# Mutating a nanobody against a carrier domain-containing protein

The target was a carrier domain-containing protein from Paenibacillaceae.

Target sequence: MSMAAEALTGKVVDIIAGIANRPAAETSAGHSLAEDLGIDSILMLELLARLEEEFGFELEIDDLRPEKLRSVEAVVRFVREKAGS

Starting nanobody, numbered sequentially along the chain, as is the target: EVQLLESGGGEVQPGGSLRLSCAASGFSLSLGVNSWYRQAPGKQREWVSTIFPSGSAQYAESVKGRFTISRDNAKNTLYLQMSSLRAEDTAVYYCATLLYDPDSPEGGVFVDYWGQGTLVTVKP

Here is the predicted structure of the unmutated complex.
Amino acid sequence: MSMAAEALTGKVVDIIAGIANRPAAETSAGHSLAEDLGIDSILMLELLARLEEEFGFELEIDDLRPEKLRSVEAVVRFVREKAGS
Amino acid sequence: EVQLLESGGGEVQPGGSLRLSCAASGFSLSLGVNSWYRQAPGKQREWVSTIFPSGSAQYAESVKGRFTISRDNAKNTLYLQMSSLRAEDTAVYYCATLLYDPDSPEGGVFVDYWGQGTLVTVKP
């Protein structure tokens, strides 16, 4: 994993952890947003808005496919794709 | 139970206007990503427009400048204002929404819900 990819991962993890109201150190790539982190419908919308703002992209409806946003690592992958880095 | 019910379709002359409505029940539209799709005879369903919970709207290139999506949260109703209608706009129009379901059997996922459709016919 490159240094740039690691920095992006850290930023995404920090945002997810903040939305879930838990420490970033207790948030791992394998965590499910709903089951492990307790992210509900309102928090999911807040998360998506925060990601758009932080990484400068606009959501598209196809971005909301089930497998893209299920886990921490899926969200990291999604942000990497949208940010084009 | 999540339900979407479209109305407002009908026949119109080229260049005319129509407003489609989609009444939602069982959830708040403000929590969904709300869209219009259409399907012309013999063709695949195509995306028309989406409004996000923030109010941000996106449009297919073929309808930009002619169609406007909007949402009235107090009435829990999604609208599509169509103007400068053309024969190629003839289709069944569907209201759809994506809702995040943290309790679905597959874990937290966005789930698609669809209305039954309303027919718009633009005369040749």

Nothing here was measured; every structure and outcome is a prediction.

## 1. Val33 to Ala, Pro53 to Leu

The binder's Val33, in CDR1, rested against target Leu64, and its Pro53, in CDR2, against target Leu45. Carrying Ala33 and Leu53, the binder formed a weaker predicted interaction than the starting design. The complex could not be modelled reliably, leaving the cause unclear.

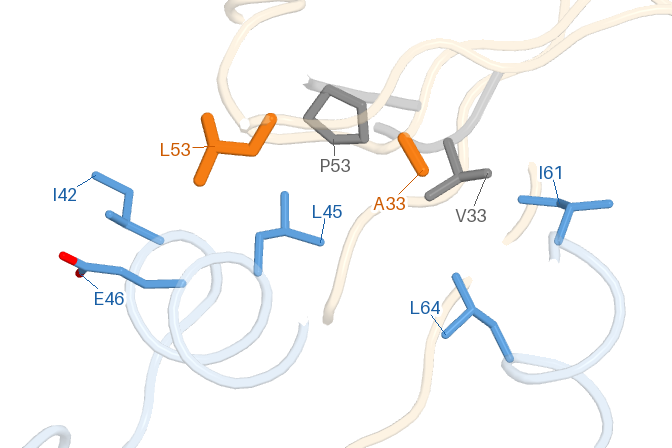
Val33 to Ala and Pro53 to Leu, with old side chains in gray, new ones in orange and target residues, including Leu45 and Leu64, in blue. The close-ups each come from a single predicted structure, whose polar contacts are dashed; a bond that most other predictions lack is treated as absent in the text.

## 2. Val33 to Ile

Binder Val33, touching target Leu64, was lengthened by one carbon. As a result, predicted affinity was essentially neither gained nor lost, and the starting design stayed. Ile33 met the same leucine, so the extra carbon apparently added little.

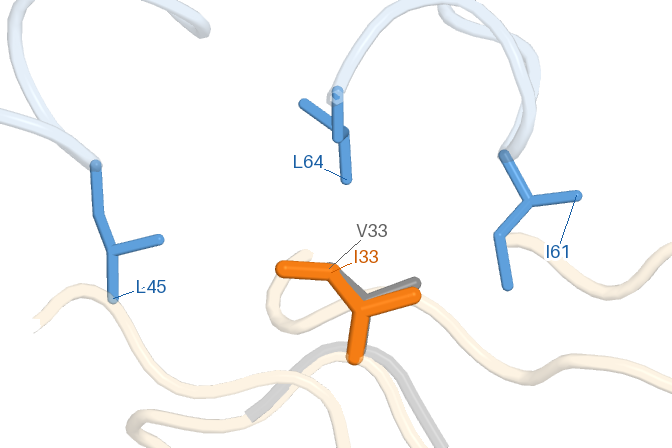
Val33 to Ile beside target Leu45, Ile61 and Leu64.

## 3. Leu31 to Thr, Pro102 to Glu

Binder Leu31 grazed target Ile42 and Leu45, while Pro102 in CDR3 lay against target Asp40. The Thr31 and Glu102 variant was predicted to bind far less strongly than the starting design. Its placement was uncertain. Glutamate may have repelled Asp40, though neither mutation was tested alone.

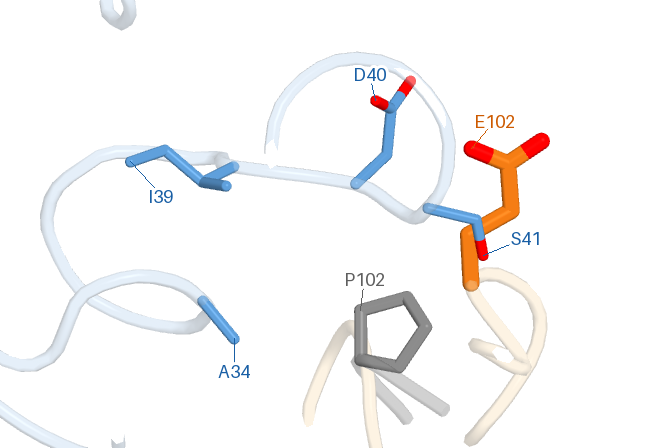
Pro102 to Glu, overlaid on the earlier design's pose, near target Ile39, Asp40 and Ser41.

## 4. Phe52 to Trp, Pro53 to Ser

In CDR2, Phe52 contacted target Leu59 and Glu60, and Pro53 contacted target Leu45. Per the model, binding after the two mutations moved upward, making this the best design so far.

Trp52 kept the old contacts and reached target Leu64, while Ser53 only brushed Leu45. Elsewhere, binder Leu31 settled against target Ile42, and binder Gln58 gained contact and a hydrogen bond with target Glu58. The larger ring plausibly covered more hydrophobic surface, though removing proline may also have let the loop adjust.

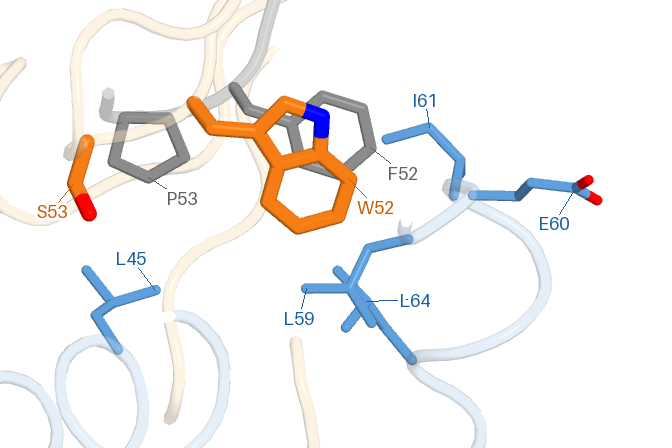
Phe52 to Trp and Pro53 to Ser with target Leu45, Leu59, Glu60 and Leu64.

## 5. Leu31 to Arg, Ser35 to Arg

Binder Leu31 now leaned on target Ile42, and Ser35 lightly touched target Ile61. In the prediction, arginine at both positions appeared to impair binding severely relative to the best design so far. No dependable complex emerged, but long, charged side chains probably suited these nonpolar neighbors poorly.

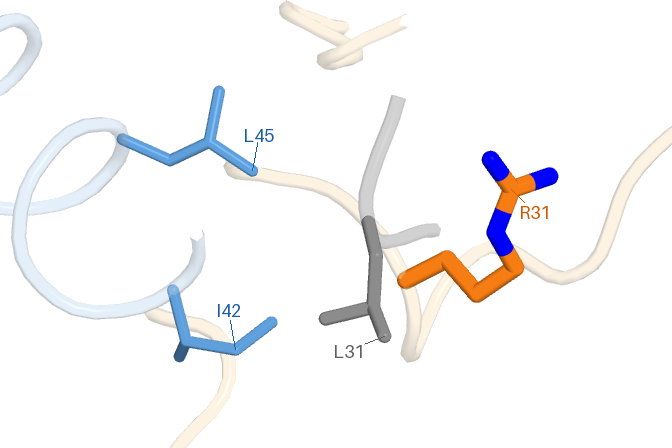
Leu31 to Arg near target Ile42 and Leu45.

## 6. Ser35 to Trp, Pro102 to Arg

Binder Ser35 sat at the edge of target Ile61, and Pro102 against target Asp40. Carrying Trp35 and Arg102, the binder formed a far weaker predicted interaction than the best design so far. Its contacts could not be assigned. Crowding by either large residue may have outweighed any attraction between arginine and Asp40.

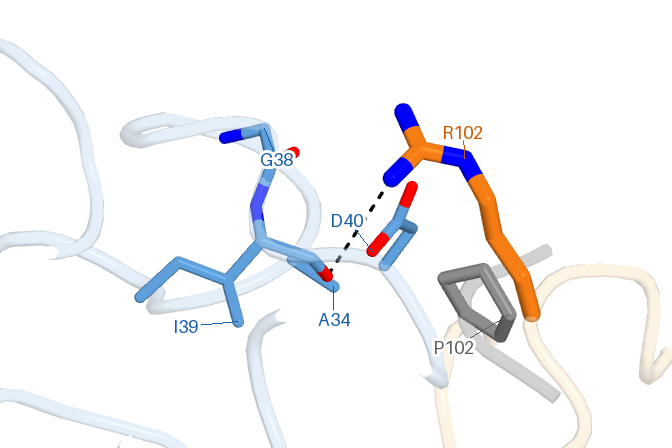
Pro102 to Arg near target Gly38, Ile39 and Asp40.

## 7. Gln58 to His, Pro102 to Glu

Binder Gln58 hydrogen-bonded to the target's Glu58 and Leu59 backbone, while Pro102 touched target Asp40. As a result of the two mutations, much predicted affinity was lost. The binding geometry was unresolved. Charge repulsion at Asp40 was again plausible, as was disruption of the glutamine's hydrogen bonds.

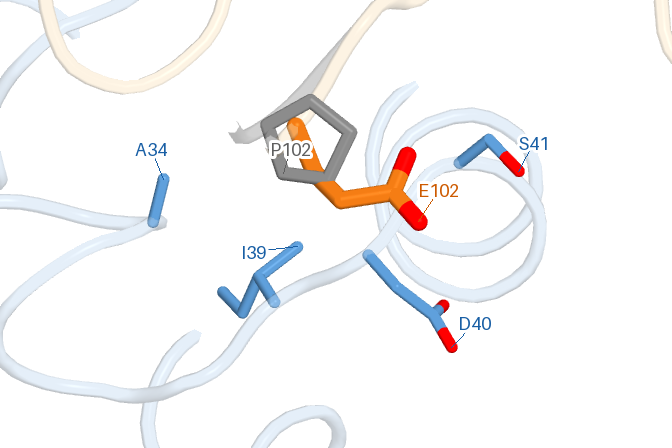
Pro102 to Glu beside target Ala34, Ile39, Asp40 and Ser41.

## 8. Val33 to Asp

Binder Val33, still against target Leu64, became an acid of similar size. The Asp33 variant was expected to bind far less strongly than the best design so far. The model could not place it with confidence. The likely cost was burying a charge against hydrophobic surface, with no partner to replace the water around it.

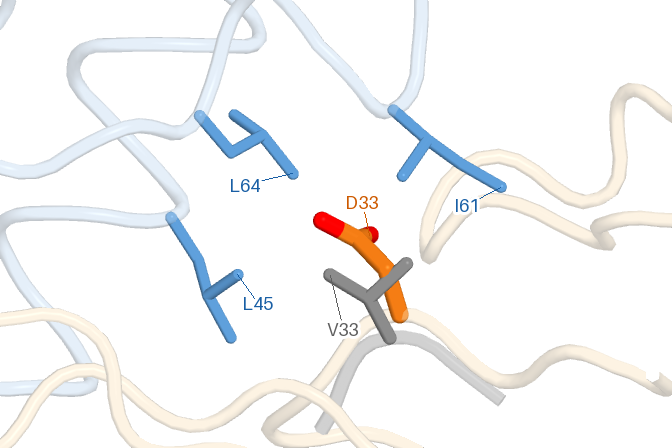
Val33 to Asp near target Leu45, Ile61 and Leu64.

## 9. Ser53 to Ile, Tyr100 to Met

Binder Ser53 skimmed target Leu45, while Tyr100 in CDR3 lay across target Asp40, Ser41 and Met44. Per the model, binding after these mutations moved sharply downward. No trustworthy arrangement was found. Flexible methionine may have replaced the flat ring poorly, or isoleucine may have crowded CDR2.

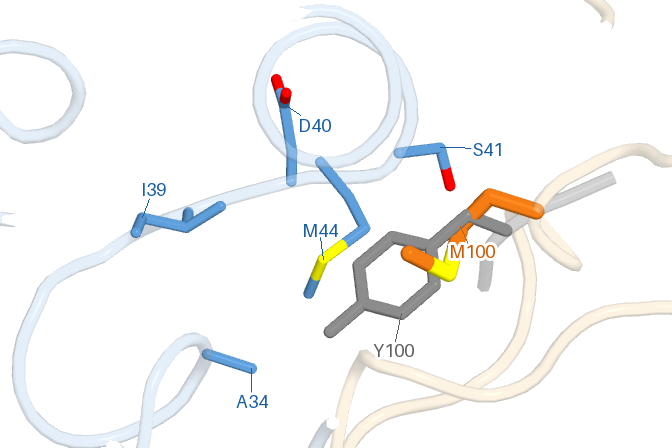
Tyr100 to Met with target Asp40, Ser41 and Met44.

## 10. Ser53 to Thr, Gln58 to Leu

Binder Ser53 lay near target Leu45, and Gln58 hydrogen-bonded to target Glu58 and Leu59. Threonine and leucine in their places appeared to impair modelled binding greatly. The new contacts were uncertain, but leucine's side chain cannot form hydrogen bonds, which may explain part of the loss.

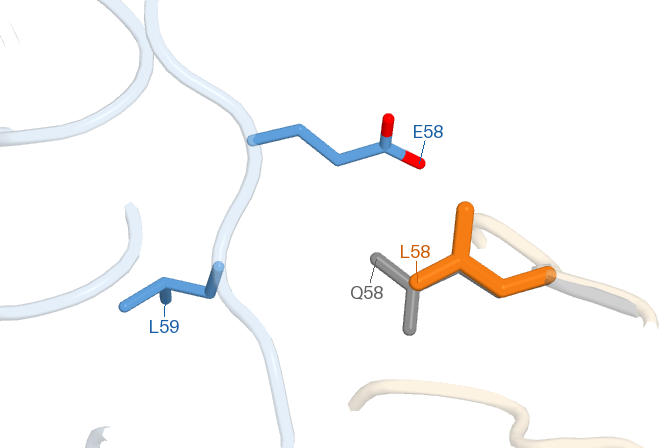
Gln58 to Leu, overlaid on the earlier design's pose, beside target Glu58 and Leu59.

## 11. Trp52 to Asp, Ser53 to Thr

Binder Trp52 spanned target Leu59, Glu60 and Leu64, while Ser53 just reached target Leu45. Carrying Asp52 and Thr53, the binder formed a much weaker computed interaction than the best design so far. It found no convincing position. Aspartate removed the ring and would have put negative charge near Glu60, both probably unfavorable.

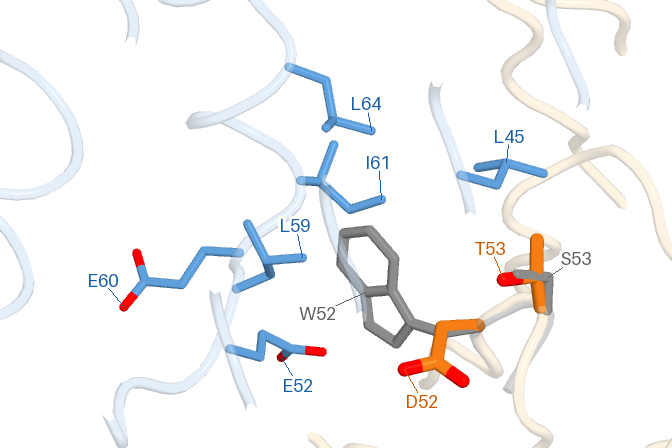
Trp52 to Asp and Ser53 to Thr, overlaid on the earlier design's pose, near target Leu45, Leu59, Glu60 and Leu64.

## 12. Thr50 to Ile, Tyr100 to Ile

Binder Thr50 touched target Ile61, and Tyr100 covered target Asp40, Ser41 and Met44. As a result of placing isoleucine at both, predicted affinity was lost by a wide margin. Without a reliable structure, loss of the aromatic ring was only a plausible explanation.

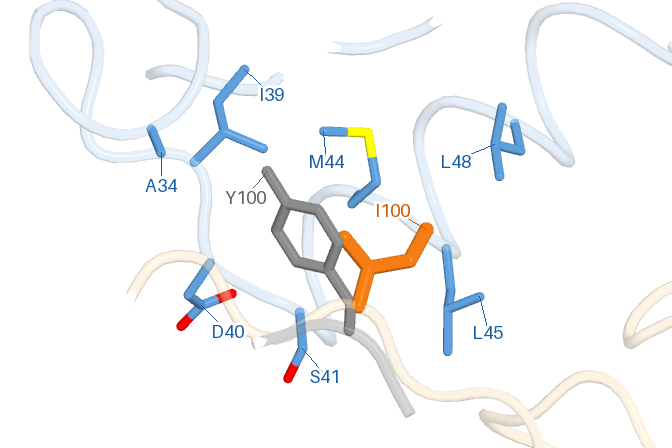
Tyr100 to Ile near target Asp40, Ser41 and Met44.

## 13. Ser56 to Arg

Ser56, in CDR2, had no consistent contact with the target. The Arg56 variant was predicted to bind more strongly and became the best design so far.

Arginine formed salt bridges with target Glu52 and Glu58, lay against the latter, and hydrogen-bonded to the backbone of target Leu59. Binder Leu31 lost its contact with target Ile42, and binder Gln58 let go of target Glu58. Reaching the acidic pair with a long, positive side chain apparently more than repaid those losses.

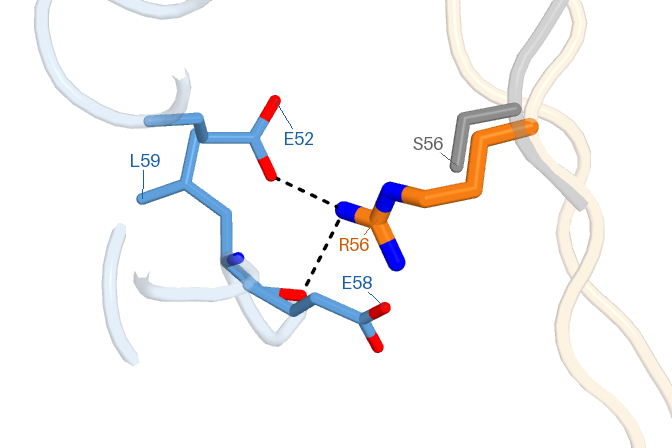
Ser56 to Arg with target Glu52, Glu58 and Leu59.

## 14. Val33 to Ile, Leu98 to Trp

Binder Val33 contacted target Leu64, and Leu98 in CDR3 contacted target Ile61. Per the model, binding after enlarging both moved upward, and the pair was carried forward.

Each kept its partner, with Ile33 adding target Leu45 and Trp98 adding target Leu64, although binder Tyr100 lost its backbone hydrogen bond to target Ser41. Fuller hydrophobic packing was the likely benefit. Ile33 alone had changed little in variant 2, which hinted at Trp98 or the combination, but the surrounding design had since changed.

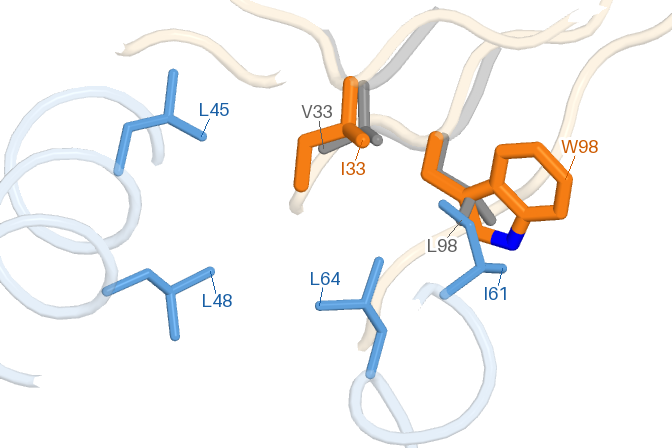
Val33 to Ile and Leu98 to Trp with target Leu45, Leu48, Ile61 and Leu64.

## 15. Trp52 to Phe

Binder Trp52 by now touched target Leu59, Glu60, Ile61 and Leu64. Returning it to phenylalanine appeared to impair predicted binding. Phe52 retained only Leu59, and binder Arg56 no longer lay against target Glu58. This single reversal suggested that the larger ring mattered in its own right.

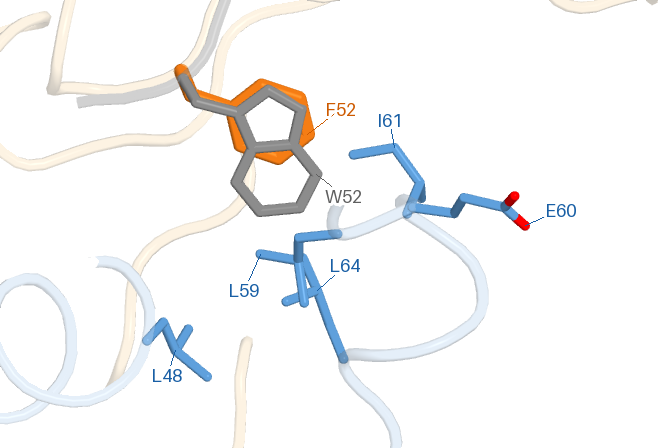
Trp52 to Phe beside target Leu59, Glu60, Ile61 and Leu64.

## 16. Tyr100 to His, Phe110 to Tyr

In CDR3, Tyr100 met target Asp40, Ser41 and Met44, while Phe110 nestled among target Met44, Leu48, Leu64 and Leu69. Carrying His100 and Tyr110, the binder formed a far weaker predicted interaction than the best design so far. Its orientation was uncertain. Both residues stayed aromatic, so the smaller histidine or a buried hydroxyl at 110 may have been responsible.

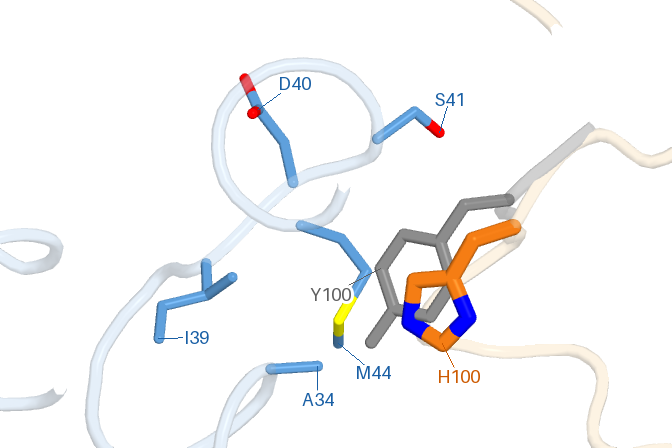
Tyr100 to His near target Asp40, Ser41 and Met44.

## 17. Ile33 to Val, Thr50 to Ile

Binder Ile33 bridged target Leu45 and Leu64, and Thr50 touched target Ile61. As a result of the two mutations, computed affinity was lost. Val33 only grazed those target residues, while Ile50 kept the Ile61 contact and binder Tyr100 regained its backbone hydrogen bond to target Ser41. Looser packing at 33 may have mattered in this background, but Ile50 could have contributed.

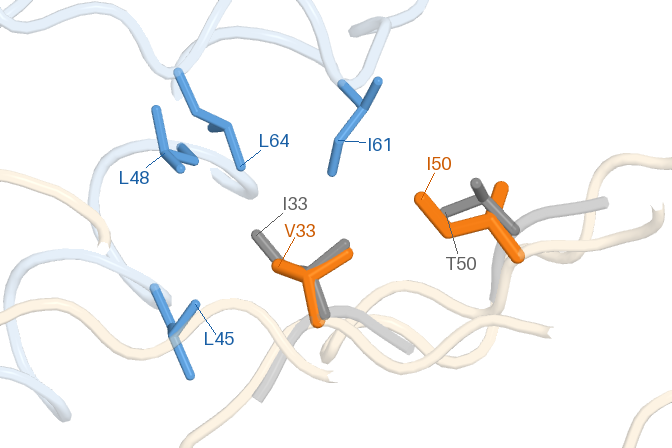
Ile33 to Val and Thr50 to Ile with target Leu45, Ile61 and Leu64.

## 18. Tyr100 to Val, Gly108 to Asn

Binder Tyr100 rested on target Asp40, Ser41 and Met44, and Gly108 brushed target Ala34 and Pro66. The Val100 and Asn108 variant was predicted to bind far less strongly than the best design so far.

Val100 kept Ser41 and Met44, but both it and binder Pro102 lost Asp40. Asn108 met target Leu33 and Met44. The shorter valine, or the loss of glycine's flexibility, may have shifted CDR3.

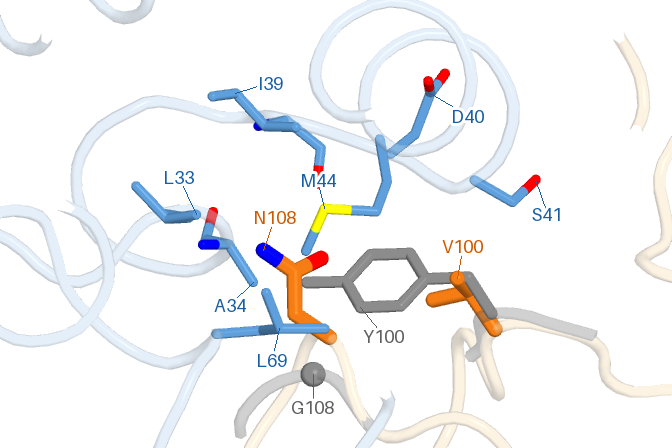
Tyr100 to Val and Gly108 to Asn with target Leu33, Asp40, Ser41 and Met44.

## 19. Phe110 to Val

Binder Phe110 sat among target Met44, Leu48, Leu64 and Leu69. Per the model, binding after its mutation to valine moved downward.

Val110 touched only target Pro66. Binder Trp98 gained target Leu48 and a hydrogen bond to the target's Leu64 backbone, while binder Ile33 traded Leu64 for target Ile61. Binder Thr50 lost Ile61, and Tyr100 lost target Ser41. This rearrangement apparently could not make up for the missing ring.

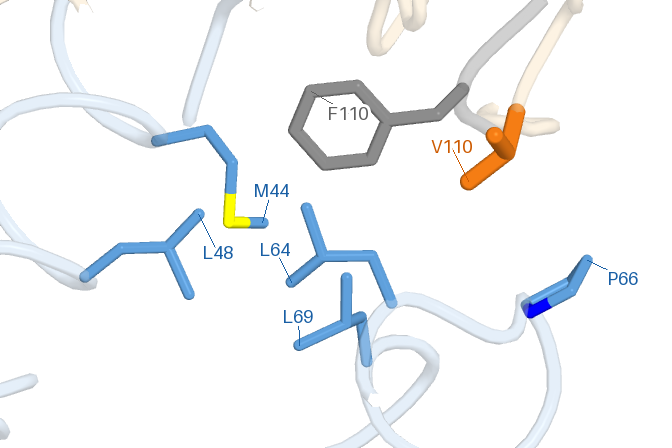
Phe110 to Val with target Met44, Leu48, Leu64, Pro66 and Leu69.

## The final design and what the target wants

Variant 14 was the best overall, with a confidently modelled interface and far better predicted binding than the start. It carried Val33 to Ile, Phe52 to Trp, Pro53 to Ser, Ser56 to Arg and Leu98 to Trp.

Final sequence: EVQLLESGGGEVQPGGSLRLSCAASGFSLSLGINSWYRQAPGKQREWVSTIWSSGRAQYAESVKGRFTISRDNAKNTLYLQMSSLRAEDTAVYYCATWLYDPDSPEGGVFVDYWGQGTLVTVKP

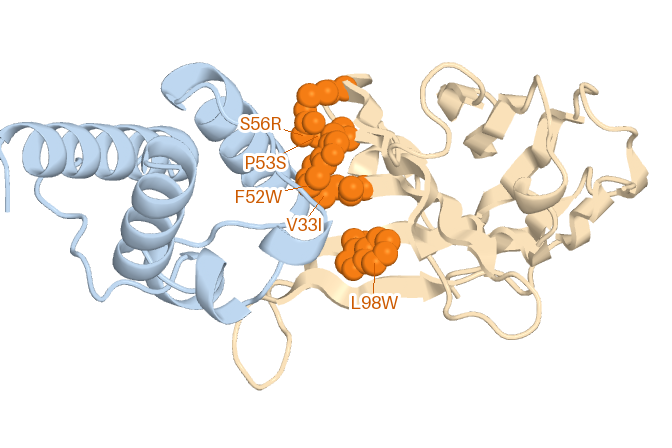
The whole final complex, with the target pale blue, the binder pale orange and side chains that differ from the start as orange spheres.

The predictions favored large hydrophobic side chains around target Leu64 and its neighbors: tryptophan at binder positions 52 and 98, isoleucine at 33 and phenylalanine at 110. Beside this core, they favored arginine at 56 to pair with target Glu52 and Glu58.

They also favored keeping binder Gln58 for its hydrogen bond to the target's Leu59 backbone, and Tyr100 and Pro102 against target Asp40. Every variant replacing one of these fared far worse, although each carried a second mutation.

By these predictions, the changes to avoid were smaller side chains at 52 and 110, probably also at 100, and charge facing the hydrophobic patch, most clearly at binder position 33.